The site on this polyketide cyclase/dehydrase from Actinomycetes posed a problem of mixed chemistry. Leucines and aromatic rings lay among acidic side chains and exposed backbone, spread over helix, strand and loop. A binder had to cover the oily groups while leaving the polar ones with partners or access to water.

Target sequence: MTDTAHVVRSVTVEIDAPAAVVWDVLVDFAAYPQWNPFTVVAASTLEIGSPIDLTLPAYDGSGGLFDTREFIRIVDPPRHLRYDNDGQIPGVLGSRDQWVTDLGPGRSSYVTTDTISGELADTAMELTGEWMQSGFDAVAHALKARAERVWAGRSGA

Starting binder, an 88-residue minibinder: RFKEFDYLRKEIIEELREQFPGFSNDPKFKKFIRLLEEEVEEFKESIEKKDDDDDDDDDDDDDDYYKFLRILDMFMGLAKFLFELIRR

Predicted structure:
Amino acid sequence: MTDTAHVVRSVTVEIDAPAAVVWDVLVDFAAYPQWNPFTVVAASTLEIGSPIDLTLPAYDGSGGLFDTREFIRIVDPPRHLRYDNDGQIPGVLGSRDQWVTDLGPGRSSYVTTDTISGELADTAMELTGEWMQSGFDAVAHALKARAERVWAGRSGA
Amino acid sequence: RFKEFDYLRKEIIEELREQFPGFSNDPKFKKFIRLLEEEVEEFKESIEKKDDDDDDDDDDDDDDYYKFLRILDMFMGLAKFLFELIRR
């Protein structure tokens, strides 16, 4: 049994909107069904240690959905959101990080990662790694599009 | 010694097929079963390397048995996460 950590990292996107706008979109969980192609439903109060409840597409690409619960660990506006599934799946810990970086007036970047560890991390990566990679890339592109639309509307588009 | 582990591996695989009968031909389920078999073999190899060390005794054998059961329980939990909660 190996205990090797793996990291799935999205593309990094540059966003024509301030980091605060990107963050507002990221934490407006009620709006996720409107734009997020991977986290189709999310619900959380953002309190440290409290749940975040997620609805995700099925691993098998069937078009099915499943629900899962993770827990909020870091909320550092507008820069960093972390949640993980500690205690939910024996032998697998997945820690999700979402990063927003200020690049100056009206500009920011975004990247998201999941760090997979535990006794079954290799197995989990073999089965779900491509699913996570595709999903995280899709989120990065969709967040960019949504935040840019929101910002354009605010600035008098 | 490994006869009991081989028996338990066969039993858990049978249980997985019974719990997830719609997935018997699913490529991800087949890969899951193969990965389970690989982890079982890796565990058996790790025991062989430990058994070559001095000071090995019967308490280590019992500890290895419970570690093996833990591995199988983790695979069952992972299978339920991957295959049971999918809404169709």

All structures and binding outcomes here were computed, and none was measured. At the start, the binder's second helix lay against target T123, E126 and L127. Its third helix reached target L120, I89, F66 and Y59, and its tail carried arginines toward target D60 and D67. Each round made replacements in the best binder so far, called the current lead, and was judged against it.

## Round 1: F23G + L35I + F81L

F23G + L35I + F81L ranked far lower than the starting design. In the binder, loop residue F23 had only grazed target D60, while L35 had rested on target T123, E126 and L127, and F81 on target F66 and I89. The variant had no reliable docked structure. Removing two rings and altering a leucine's branching may have spoiled the fit, but the effects could not be separated.

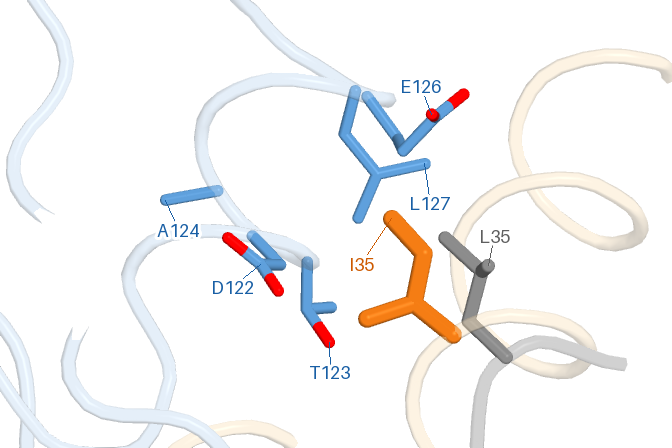
L35I overlaid on the earlier design's pose, with the old side chain gray, the new one orange and target D122, T123, A124, E126 and L127 blue. Only one of the repeated predictions is pictured each time, with dashes for its possible hydrogen bonds; the text counts only contacts that most of the models share.

## Round 2: L82W

With L82W, the modelled interaction got weaker. The third-helix leucine had touched target Y59 and L127. Tryptophan kept Y59 but exchanged L127 for T128, and binder M74 lost contact with target G91. The larger side chain probably fitted poorly and shifted the helix.

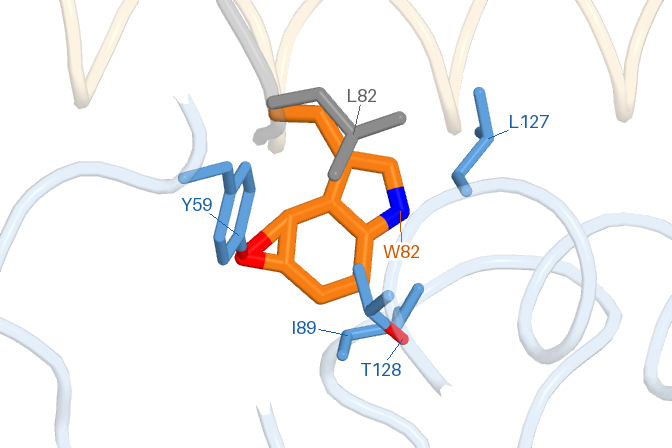
L82W with target Y59, I89, L127 and T128.

## Round 3: K28F + E39Y

K28F + E39Y outperformed the starting design in silico and became the current lead. Both replacements lay in the second helix. Lysine 28 had contacted target Y59 and D60 and hydrogen-bonded to the backbone of L127; phenylalanine gave up that bond and nestled against all three. Glutamate 39 had touched target M1, whereas tyrosine reached L120 and hydrogen-bonded to the backbone of E119.

Elsewhere, binder L85 gained target F66, binder I71 left target M1, and binder K31 lost its salt bridge to target E126. Better coverage of nonpolar surface plausibly outweighed the losses, though neither ring was tested alone.

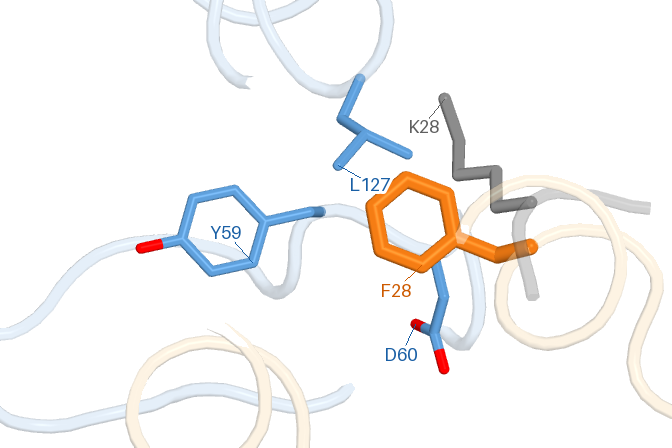
K28F with target Y59, D60 and L127.

## Round 4: L35I + F75V + L85V

L35I + F75V + L85V was predicted to bind much more weakly, and its placement on the target was uncertain. Binder L35 had covered target T123, E126 and L127, binder F75 had met target L120 and T123, and binder L85 had touched target F66. All three new residues branched at the beta carbon, which tends to destabilize helices, and the valines also had less reach. Either effect could have contributed.

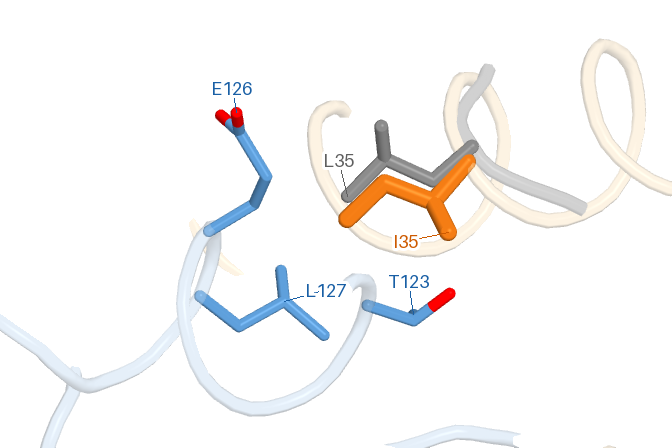
L35I superimposed on the earlier design's pose, beside target T123, E126 and L127.

## Round 5: F81Y

F81Y left the ranking essentially unchanged, so the current lead was kept. The third-helix ring still touched target I89, and the tyrosine added a hydrogen bond to target T68 and a backbone hydrogen bond to target Y59. A hydroxyl must shed water to bond across an interface, which may explain why it brought no clear benefit.

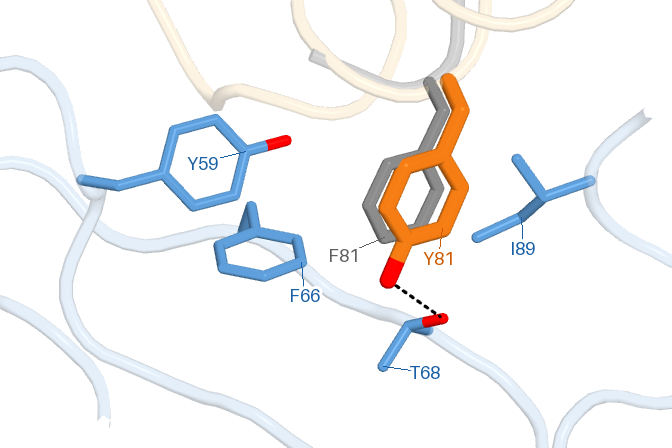
F81Y with target Y59, F66, T68 and I89.

## Round 6: F28I + L78A

F28I + L78A produced a large predicted loss. Binder F28 had spanned target Y59, D60 and L127, while L78, in the third helix, had leaned on target L120. No trustworthy complex emerged. Both replacements removed nonpolar bulk and may have left gaps at separate parts of the interface.

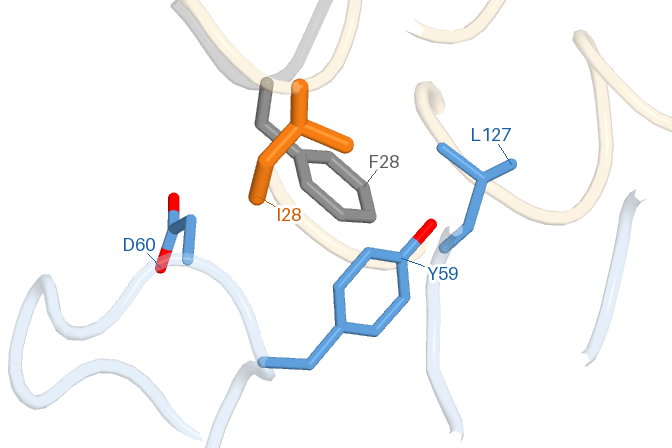
F28I with target Y59, D60 and L127.

## Round 7: F28L + L78W + L82I

F28L + L78W + L82I badly underperformed the current lead in silico. Leucine 28 retained only target D60, losing Y59 and L127, while isoleucine 82 stayed on target Y59. Tryptophan 78 left target L120 for I89, V92, A124 and L127. Binder M74 lost target G91 and L120, although binder K31 regained E126. The tryptophan's wider reach may have pried neighboring residues away, but the missing ring at 28 was also a possible cause.

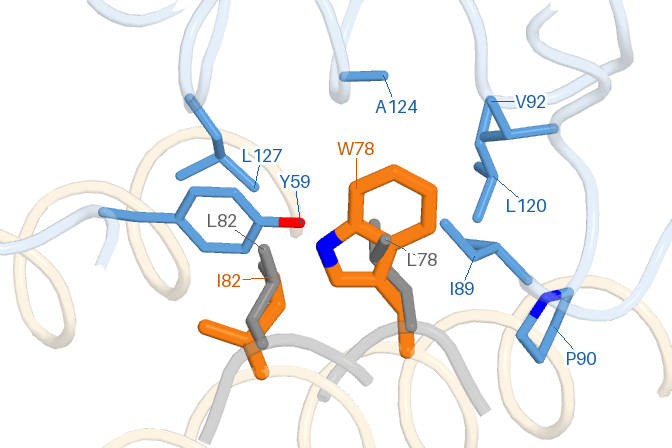
L78W and L82I with target Y59, I89, P90, V92, L120, A124 and L127.

## Round 8: K31I + L35Y + F43M

The modelled interaction became far weaker with K31I + L35Y + F43M, and no dependable binding mode remained. Within the second helix, K31 had hydrogen-bonded to the backbone of target E126 and touched L127, beside the patch covered by binder L35. Binder F43 had made no consistent target contact. Isoleucine could not supply a side-chain hydrogen bond, and tyrosine may have crowded the target helix.

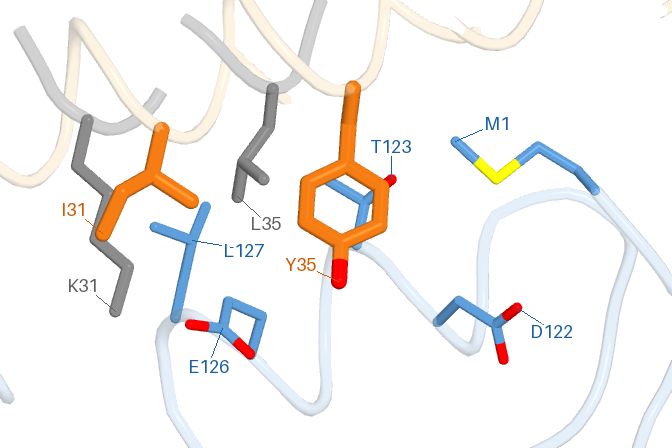
L35Y and K31I with target M1, D122, T123, E126 and L127.

## Round 9: L78Q

L78Q ranked far below the current lead. The leucine had sat against target L120, and with glutamine the binder no longer docked convincingly. This single replacement suggested a nonpolar setting in which an amide could not recover the hydrogen bonds it made in water. The earlier alanine and tryptophan variants, though confounded, were consistent with a need for the right size as well.

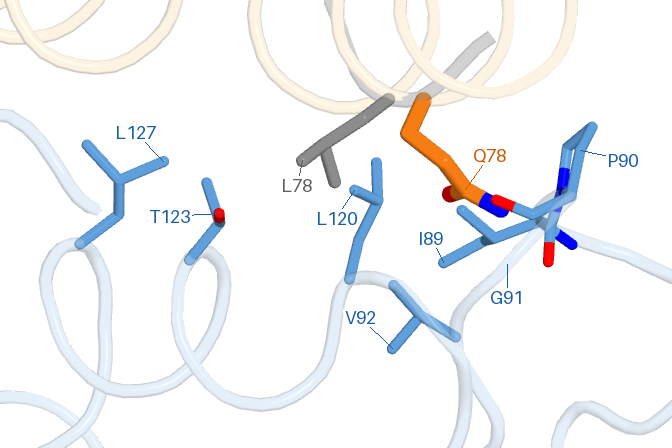
L78Q overlaid on the earlier design's pose, among target I89, P90, G91, V92, L120, T123 and L127.

## Round 10: I86L

I86L gave a predicted gain and was carried forward. In the tail just beyond the third helix, isoleucine had touched only target A58; leucine also reached Y59 and D60. Because the two are isomers, shape was the likely explanation, with leucine's more distant branch fitting farther along the target loop.

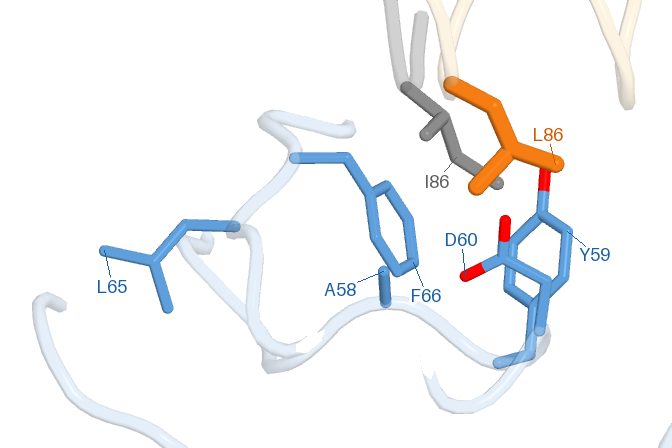
I86L with target A58, Y59, D60, L65 and F66.

## Round 11: R17K + L82Q

R17K + L82Q was predicted to bind far more weakly. Position 17, in the first helix, had no lasting target contact with either side chain. Glutamine 82 kept leucine's packing and backbone hydrogen bond with target Y59 and added another hydrogen bond to it, while binder K31 lost target L127. The extra bond perhaps failed to repay the burial of an amide, although an indirect effect of R17K could not be excluded.

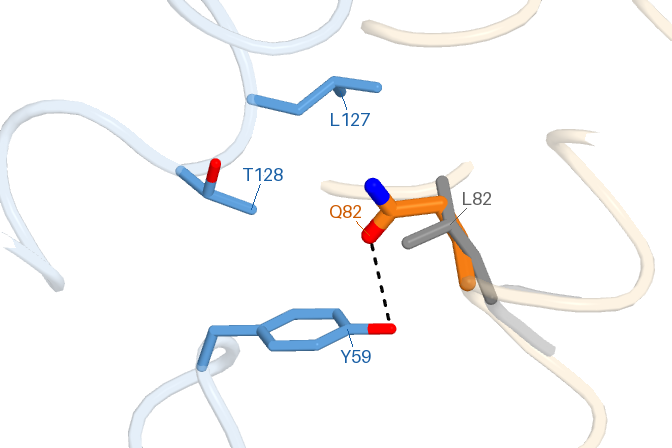
L82Q with target Y59, L127 and T128.

## Round 12: F32I + L86K + R88F

A steep predicted loss followed F32I + L86K + R88F, leaving the binder's position unresolved. Binder F32 had covered target L127, binder L86 had lain along target A58, Y59 and D60, and binder R88 had at this stage formed a salt bridge with target D67. The set shrank a nonpolar contact, put charge in a packing position and removed an ion pair, any of which could have mattered.

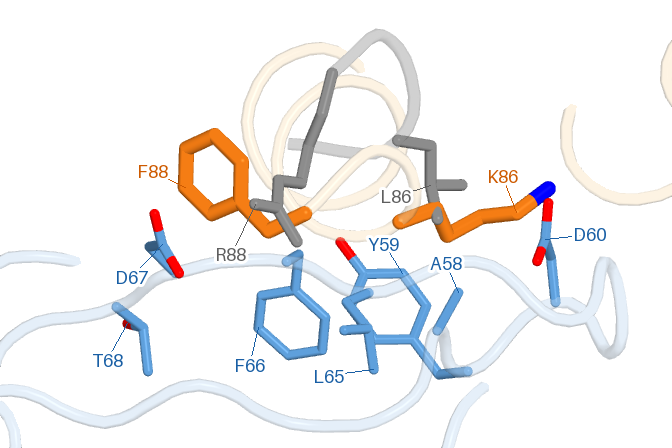
R88F and L86K superimposed on the earlier design's pose, near target A58, Y59, D60, L65, F66, D67 and T68.

## Round 13: F28H + L85M

F28H + L85M ranked lower. Histidine 28 kept target D60 but lost Y59 and L127, while methionine 85 preserved leucine's contact with target F66. Binder K31 recovered its salt bridge to target E126, and binder R70 lost one to target E119. The smaller, more polar ring was the likelier cause, since it lost the same partners as leucine had at 28, but it was not isolated.

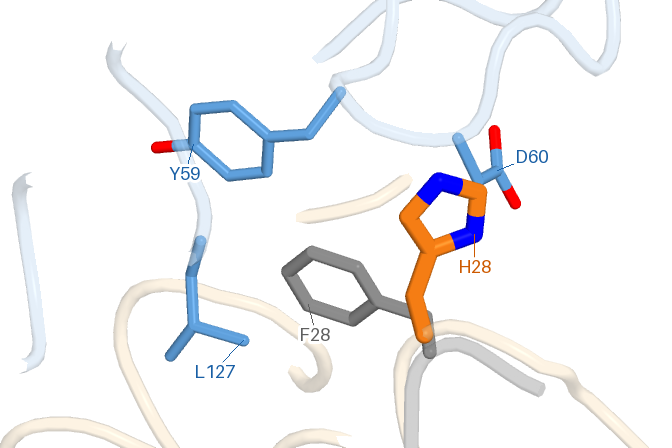
F28H with target Y59, D60 and L127.

## Round 14: M74K

M74K made the modelled interaction much weaker. The third-helix methionine had lain against target E119 and L120, and the lysine variant yielded no credible complex. Although a nearby glutamate might seem to invite a positive charge, this position probably needed nonpolar packing and made a charge costly to bury.

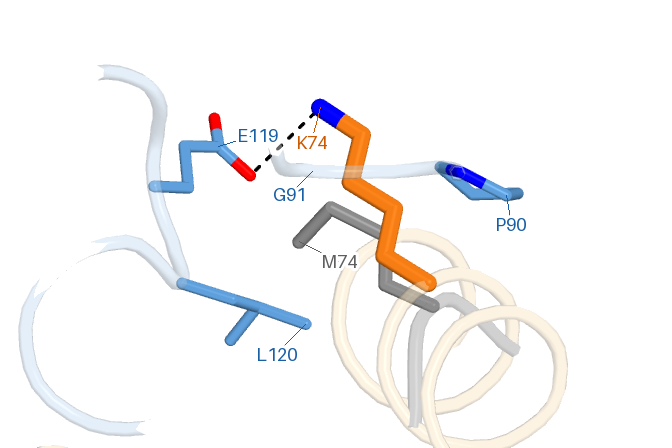
M74K with target P90, G91, E119 and L120.

## Round 15: E42K

E42K ranked about level with the current lead and was not retained. The second-helix glutamate had touched target M1, while lysine found no regular partner. Tolerance of a charge reversal suggested an exposed, peripheral position.

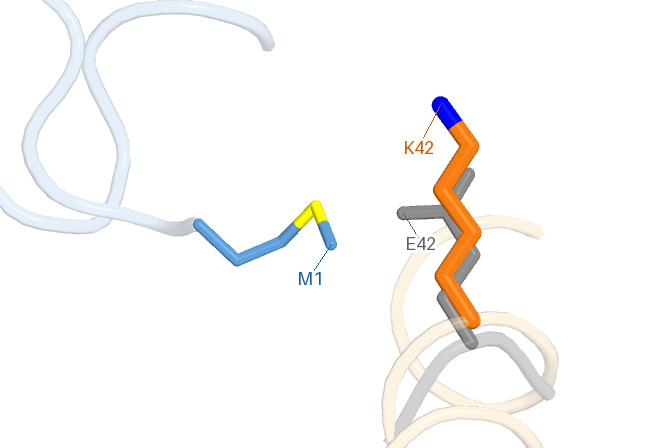
E42K with target M1.

## Round 16: M74L + F81Y + L85N

M74L + F81Y + L85N was predicted to bind more tightly and became the current lead. All three lay in the third helix. Leucine 74 kept target E119 and L120 and added P90 and G91. Tyrosine 81 kept target I89, added F66 and T68, and hydrogen-bonded to T68. Asparagine 85 stayed against target F66, and its backbone now bonded to that of D67.

The tail also engaged the target strand, with binder L86 touching F66 and binder R87 contacting L65 and bonding to it backbone to backbone. Asparagine often favors turns at helix ends and may have enabled this pairing. F81Y had been neutral alone, so the gain presumably depended on the other replacements or on the combination.

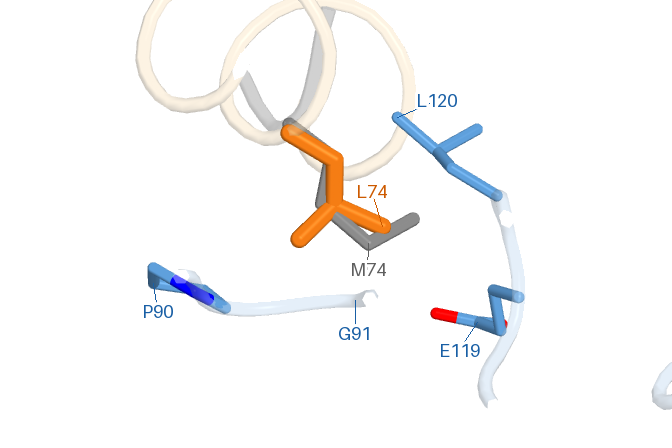
M74L with target P90, G91, E119 and L120.

## Round 17: K31F + L35F + E42M

K31F + L35F + E42M underperformed by a wide margin in silico, with no well-defined docking arrangement. Binder E42 by now had no persistent target contact. Phenylalanine 31 could not reproduce lysine's hydrogen bond to the backbone of target E126, and phenylalanine 35 put a rigid ring where leucine had met target T123, E126 and L127. Crowding against the target helix was a plausible cause.

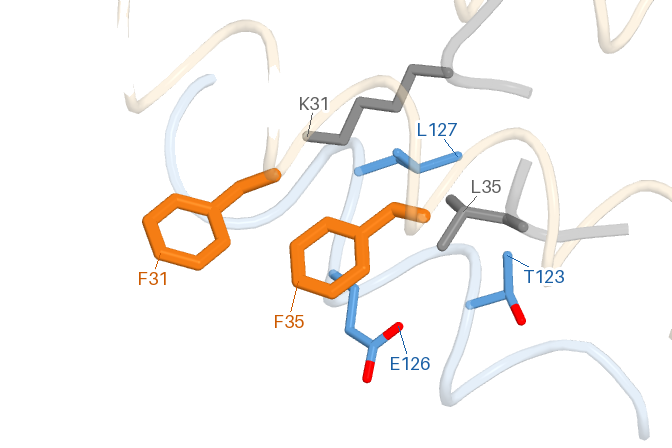
L35F and K31F with target T123, E126 and L127.

## What the predictions favored

The best design overall came from round 16. It carried K28F + E39Y + M74L + F81Y + L85N + I86L, ranked far above the start and had a confidently predicted interface.

Final binder: RFKEFDYLRKEIIEELREQFPGFSNDPFFKKFIRLLEEYVEEFKESIEKKDDDDDDDDDDDDDDYYKFLRILDLFMGLAKYLFENLRR

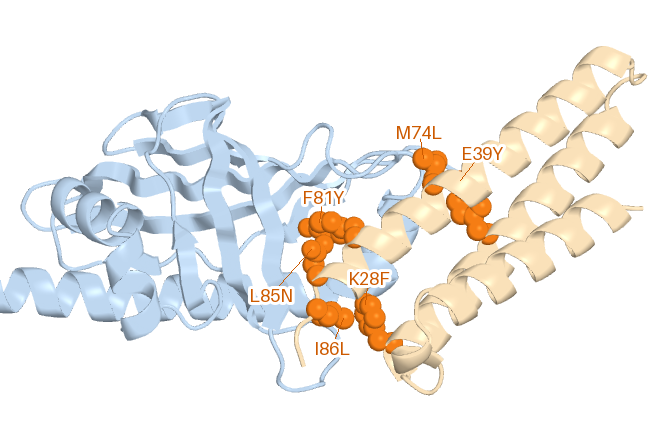
The whole final complex, with the target pale blue, the binder pale orange and side chains that differ from the start shown as orange spheres.

The predictions favored well-fitted nonpolar coverage of target L120, L127 and Y59. Single replacements gave the clearest evidence, supporting leucine at binder positions 78, 82 and 86 and an uncharged, nonpolar residue at 74. Combined replacements supported, less directly, aromatic rings at 28, 32, 39 and 75, lysine at 31 and leucine at 35. Every variant that altered position 35 ranked far lower, though each also carried other changes.

Polar groups appeared to suit the edges. Binder Y81 bonded to target T68, binder N85 and R87 paired with the target strand's backbone, and binder R70, R87 and R88 met target E119, D67 and D60, respectively. The predictions disfavored charge at 74, an amide at 78, oversized rings at 82 and probably 35 and 78, and the shrinking of established nonpolar contacts. An added hydrogen bond did not by itself ensure a predicted gain; this target appeared to ask first for side chains of the right shape.